# Side-chain replacements in a minibinder for shikimate kinase

The starting design was a three-helix, 63-residue minibinder with its first helix laid against bacterial shikimate kinase. Every structure and binding effect described here was computed, not measured.

Target: MIMKKNTFKFNNNRSIVLIGMMGVGKTSIGKLLSNETLLPFYDSDNEIESALDLSIKDIFEKYGENYFRNKEVEIFESLINREQSIIASGGGSFVNQKTQKKIKENCISIWLNASEETLLERLKNTTKRPLLDVDNRKEILLSLLKEREREYSKANIEIIVDGLDKSLIIKKILKSLEDYFIIDKQ

Starting design: QRDSFSFDFALWELLRILDENDGDEEVSRLVGRAYRLLIKFKKEGDEEAGREVFREFLRKVSQ

Along that helix, the binder's Phe9 met the target's Phe60, Trp12 and Leu15 lay against target Met22, and Asp19 paired with target Arg137. This design served as the first lead.

## 1. Binder positions 9 and 35

This design had tryptophan in place of Phe9 and glutamate in place of Tyr35. Phe9 had touched target Ile56, Phe60, Glu65 and Phe68, and Tyr35 target Glu139 and Ile140. Predicted affinity worsened relative to the lead. No reliable pose emerged, though crowding by tryptophan or repulsion from target Glu139 was plausible.

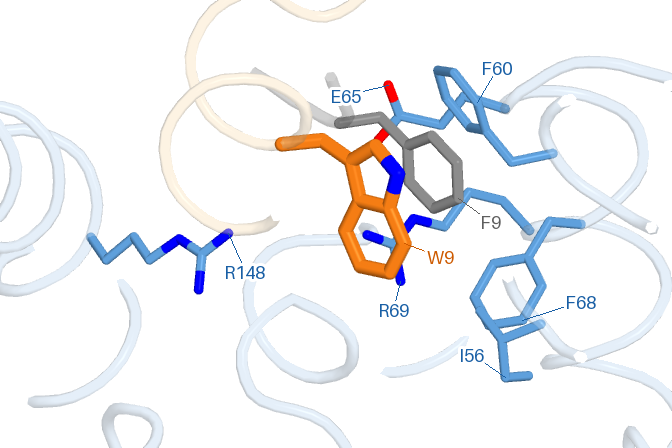
Tryptophan (orange) in place of Phe9 (gray), with target residues including Ile56, Phe60 and Glu65 (blue). Here and below, any dashes link polar atoms that lie close in one sampled model; the text follows the consensus of the predictions, so the two can differ.

## 2. Binder positions 4 and 11

Proline went in place of Ser4, which had grazed target Glu65 and Asn66, and tyrosine in place of Leu11, which had rested on target Leu144. Against the current lead, predicted binding was weaker. The binder could not be placed confidently; perhaps tyrosine was too bulky.

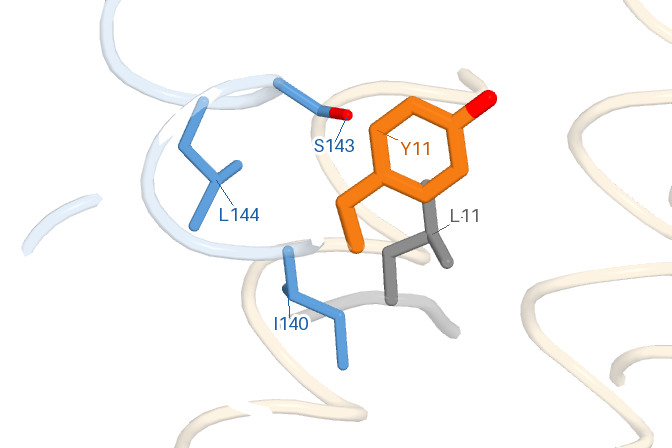
Tyrosine in place of Leu11, with target Ile140, Ser143 and Leu144.

## 3. Binder positions 1 and 8

Next came aspartate in place of Gln1, which had no lasting contact, and proline in place of Asp8, which had sat near target Glu147. The modelled variant seemed to bind less strongly than the current lead. Its pose was uncertain, and proline may have disturbed the first helix.

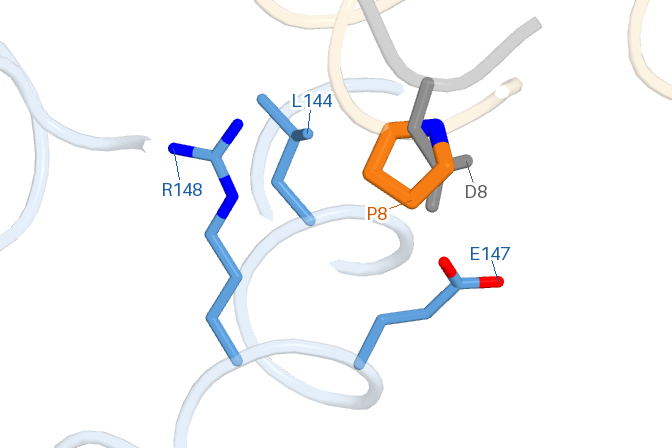
Proline in place of Asp8, with target Leu144, Glu147 and Arg148.

## 4. Binder positions 12 and 15

This design carried tyrosine in place of Trp12 and isoleucine in place of Leu15. The originals had together covered target Met22, Ile140, Leu141 and Leu144, among others. Computed affinity fell relative to the current lead. No dependable pose resulted, but this hydrophobic surface may have been sensitive to side-chain shape.

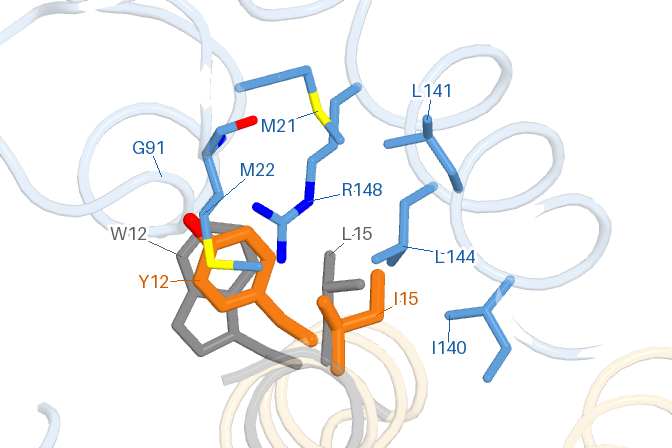
Tyrosine in place of Trp12 and isoleucine in place of Leu15, with target Met22, Ile140 and Leu144.

## 5. Binder positions 19 and 61

Proline stood in place of Asp19, the salt-bridge partner of target Arg137, and alanine in place of Val61, which had brushed target Lys57. Predicted affinity worsened, and the pose was unresolved. Proline, lacking both a charge and a backbone amide hydrogen, may have cost the bridge and disrupted the helix.

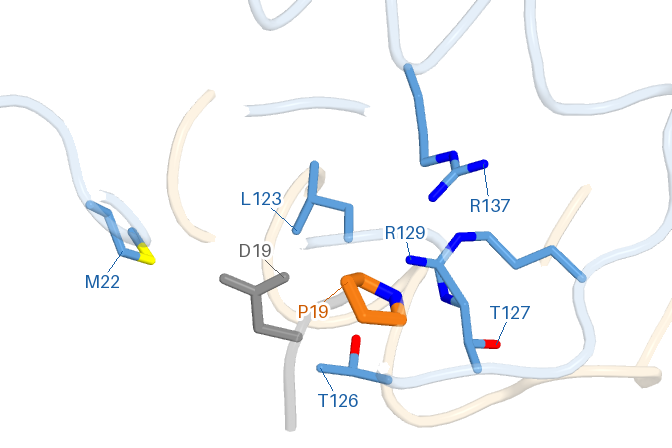
Proline in place of Asp19, with target Met22, Arg129 and Arg137.

## 6. Binder positions 7 and 35

Tyrosine went in place of Phe7, which had no steady partner, and histidine in place of Tyr35, which had hydrogen-bonded to the backbone of target Glu139. Against the current lead, predicted binding was tighter, and both replacements were kept.

In a shifted pose, His35 still lay against target Glu139 and Ile140 and hydrogen-bonded to target Ser143, while Tyr7 grazed target Glu147. Binder Asp8 gained a salt bridge to target Arg148. These polar bonds may have outweighed packing lost elsewhere, though neither replacement could be credited alone.

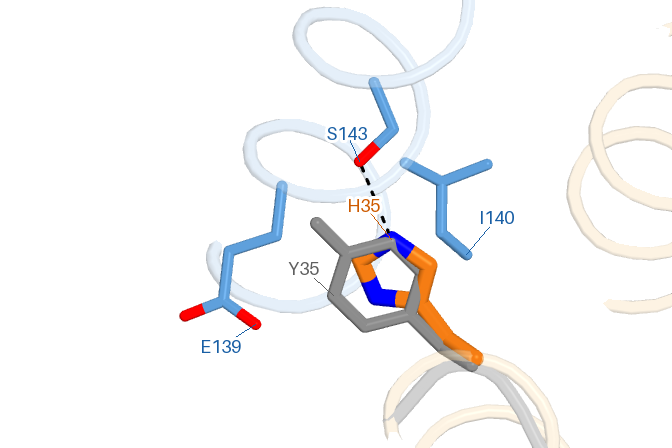
Histidine in place of Tyr35, with target Glu139, Ile140 and Ser143, and the old binder overlaid on the new pose.

## 7. Binder position 9

The sole replacement was threonine in place of Phe9, which had leaned on target Phe60 and Glu65. The modelled variant seemed to bind more strongly than the current lead, and succeeded it.

Thr9 kept both contacts and hydrogen-bonded to target Glu65 and Arg69, while binder Trp12 gained packing. A small hydroxyl-bearing side chain probably suited this partly charged patch better than a large ring.

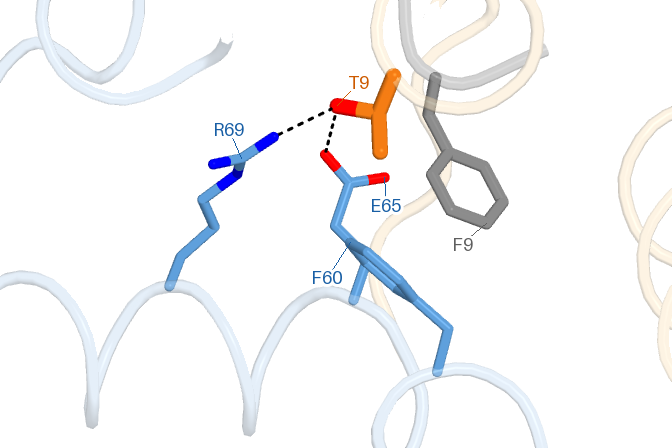
Threonine in place of Phe9, with target Phe60, Glu65 and Arg69.

## 8. Binder position 19

Glutamate went in place of Asp19, which had paired with target Arg137. Computed affinity stayed about level, so the current lead stood. Glu19 kept the salt bridge and added packing against target Met22 and Arg137, suggesting that charge mattered more than length.

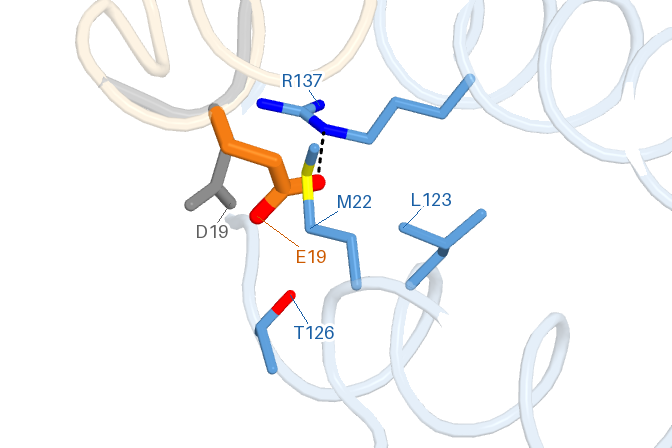
Glutamate in place of Asp19, with target Met22 and Arg137.

## 9. Binder positions 4 and 16

This design had asparagine in place of Ser4, which had skimmed target Glu65 and Asn66, and phenylalanine in place of Arg16, which had touched target Met22 and Ile56. Predicted affinity was roughly maintained, and the lead was unchanged.

Asn4 remained peripheral, and Phe16 met target Lys57. The pose moved, and new packing may have offset lost hydrogen bonds, including Thr9's to target Arg69.

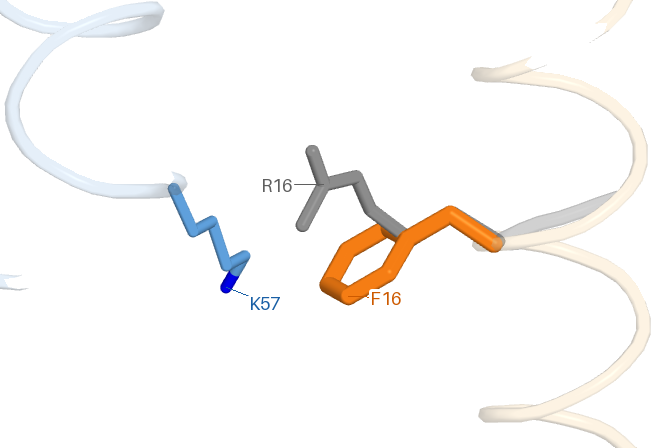
Phenylalanine in place of Arg16, with target Lys57, and the old binder overlaid on the new pose.

## 10. Binder position 25

Tryptophan went in place of Glu25, which had formed a salt bridge with target Arg129. Against the current lead, predicted binding was weaker. Trp25 still touched that arginine, but packing apparently could not make up for the lost charge pair.

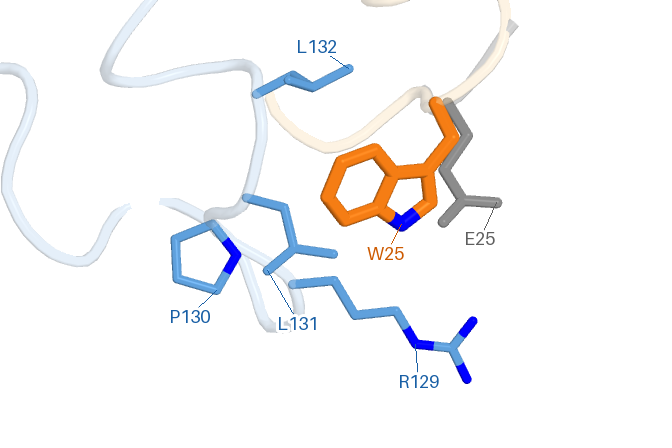
Tryptophan in place of Glu25, with the target loop from Arg129 to Leu132.

## 11. Binder positions 12 and 13

Lysine stood in place of Trp12, and leucine in place of Glu13. Trp12 had nestled among target Met21, Met22, Gly91, Leu144 and Arg148, while Glu13 had touched target Phe60. The modelled variant seemed to bind far less strongly than the current lead.

Leu13 kept its contact, but Lys12 scarcely reached the target. Losing the broad indole ring was the likelier cause, although it was not tested alone.

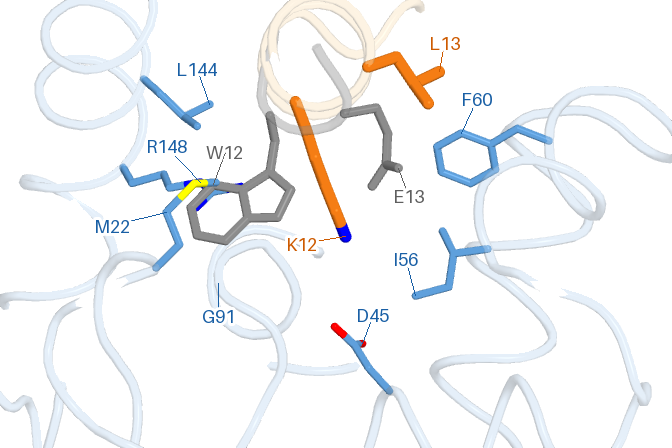
Lysine in place of Trp12 and leucine in place of Glu13, with target Met22, Phe60, Leu144 and Arg148.

## 12. Binder positions 18 and 23

Glutamine went in place of Leu18, which had rested on target Asn136 and Arg137, and glutamate in place of Gly23, which had grazed target Arg129 and Asp133. Computed affinity fell relative to the current lead.

Glu23 gained a salt bridge to target Lys128, but Gln18 kept only its packing on target Arg137. Hydrogen bonds lost at binder positions 18, 28 and 35 may have outweighed the gain.

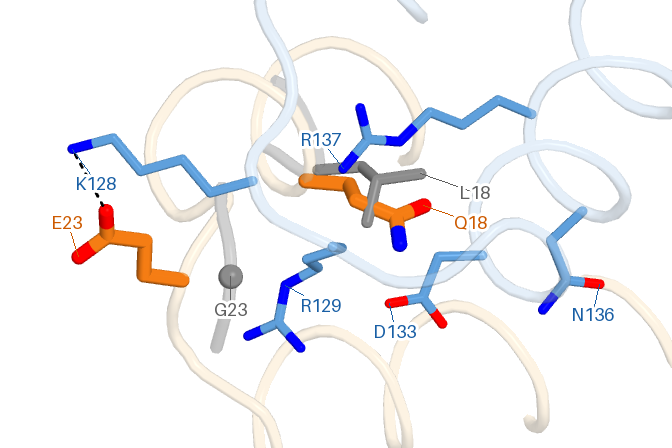
Glutamine in place of Leu18 and glutamate in place of Gly23, with target Lys128, Asn136 and Arg137.

## 13. Binder position 25

Tyrosine was tried in place of Glu25, the partner of target Arg129. Predicted affinity worsened against the current lead. Tyr25 lay on target Leu132 instead. Both aromatic replacements had given up the salt bridge, which pointed to the value of the negative charge.

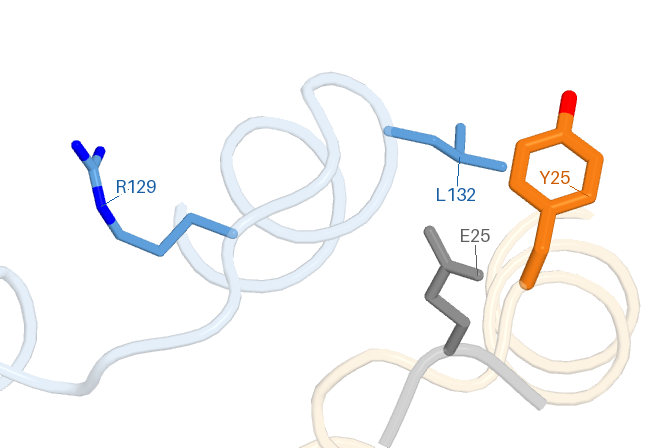
Tyrosine in place of Glu25, with target Arg129 and Leu132.

## 14. Binder positions 8 and 19

This design combined threonine in place of Asp8 with glutamate in place of Asp19. The aspartates had paired with target Arg148 and Arg137, respectively. Against the current lead, predicted binding was far weaker.

Glu19 kept its bridge, whereas Thr8 only brushed target Leu144 and Glu147, and binder Trp12 lost its packing on target Arg148. Since Glu19 alone had been about neutral, losing Asp8 was the probable cause.

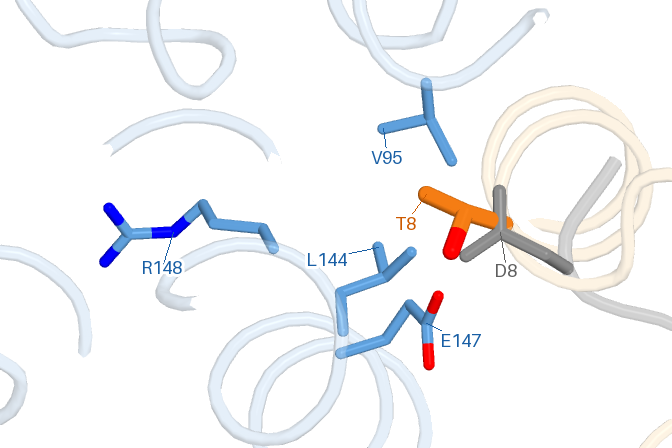
Threonine in place of Asp8, with target Leu144, Glu147 and Arg148.

## 15. Binder positions 2 and 5

Proline went in place of Arg2, which had no stable contact, and tyrosine in place of Phe5, which had skimmed target Glu65. The modelled variant seemed to bind more strongly than the current lead, and both replacements were carried forward.

As the pose shifted, Tyr5 settled on target Phe60 and Tyr7 on target Glu147, although binder Thr9 and Trp12 lost some contacts. Pro2 stayed free of the target. Either ring packing or a loop stiffened by proline could have helped.

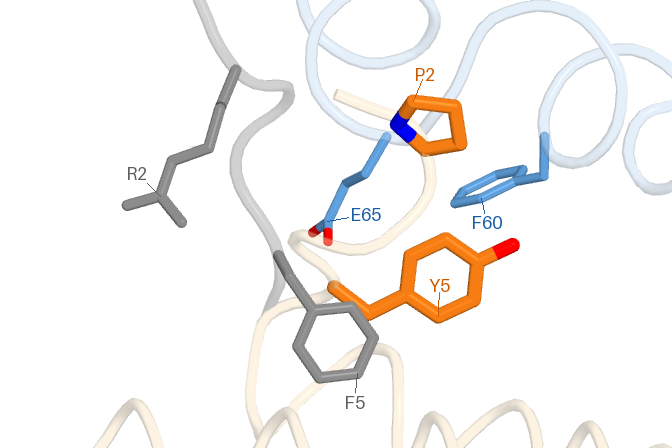
Tyrosine in place of Phe5 and proline in place of Arg2, with target Phe60 and Glu65.

## 16. Binder positions 5 and 7

Glutamate stood in place of Tyr5 and arginine in place of Tyr7; the tyrosines had touched target Phe60 and Glu147, respectively. Computed affinity fell sharply relative to the current lead. In an altered pose, Glu5 merely grazed the like-charged target Glu65, and Arg7 found no steady partner. Losing both ring contacts probably contributed.

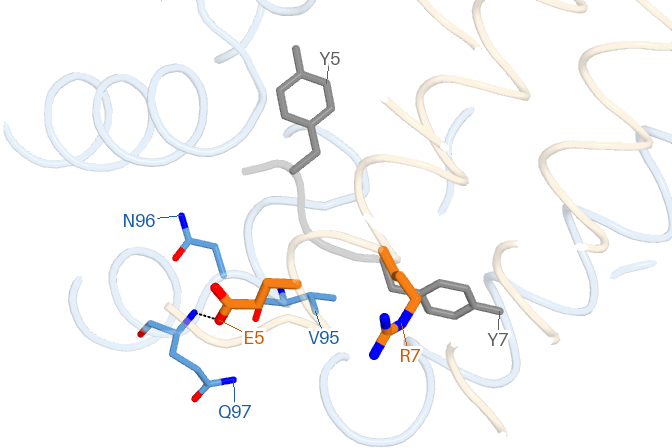
Glutamate in place of Tyr5 and arginine in place of Tyr7, with target Val95, Asn96 and Gln97, and the old binder overlaid on the new pose.

## What the predictions favored

Design 15 was the overall best, with a confidently modelled interface and far better predicted binding than the start. It carried the new residues Pro2, Tyr5, Tyr7, Thr9 and His35.

Final design: QPDSYSYDTALWELLRILDENDGDEEVSRLVGRAHRLLIKFKKEGDEEAGREVFREFLRKVSQ

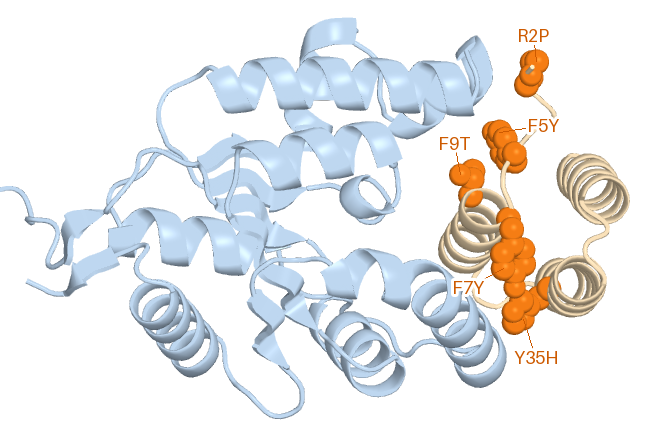
The final complex, with the target pale blue, the binder pale orange and side chains that differ from the start as orange spheres.

The predictions favored a hydrophobic face on the binder's first helix: Trp12 against target Met22, and leucines 11, 14, 15 and 18 along the target helix spanning Asn136 to Leu144. Around it, they favored acids facing target arginines: Asp8 for Arg148, either acid at 19 for Arg137 and, at least in an earlier pose, Glu25 for Arg129.

A small polar Thr9 beside target Glu65 was the only gain traced to a single replacement. Tyrosines at 5 and 7, against target Phe60 and Glu147, and a hydrogen-bonding His35, beside target Ser143, each arrived as part of a favorable pair.

The predictions disfavored designs that removed those acids, put proline in the first helix, replaced both tyrosines with charged residues, or altered Trp12 and its neighboring leucines, although most of that evidence came from paired replacements.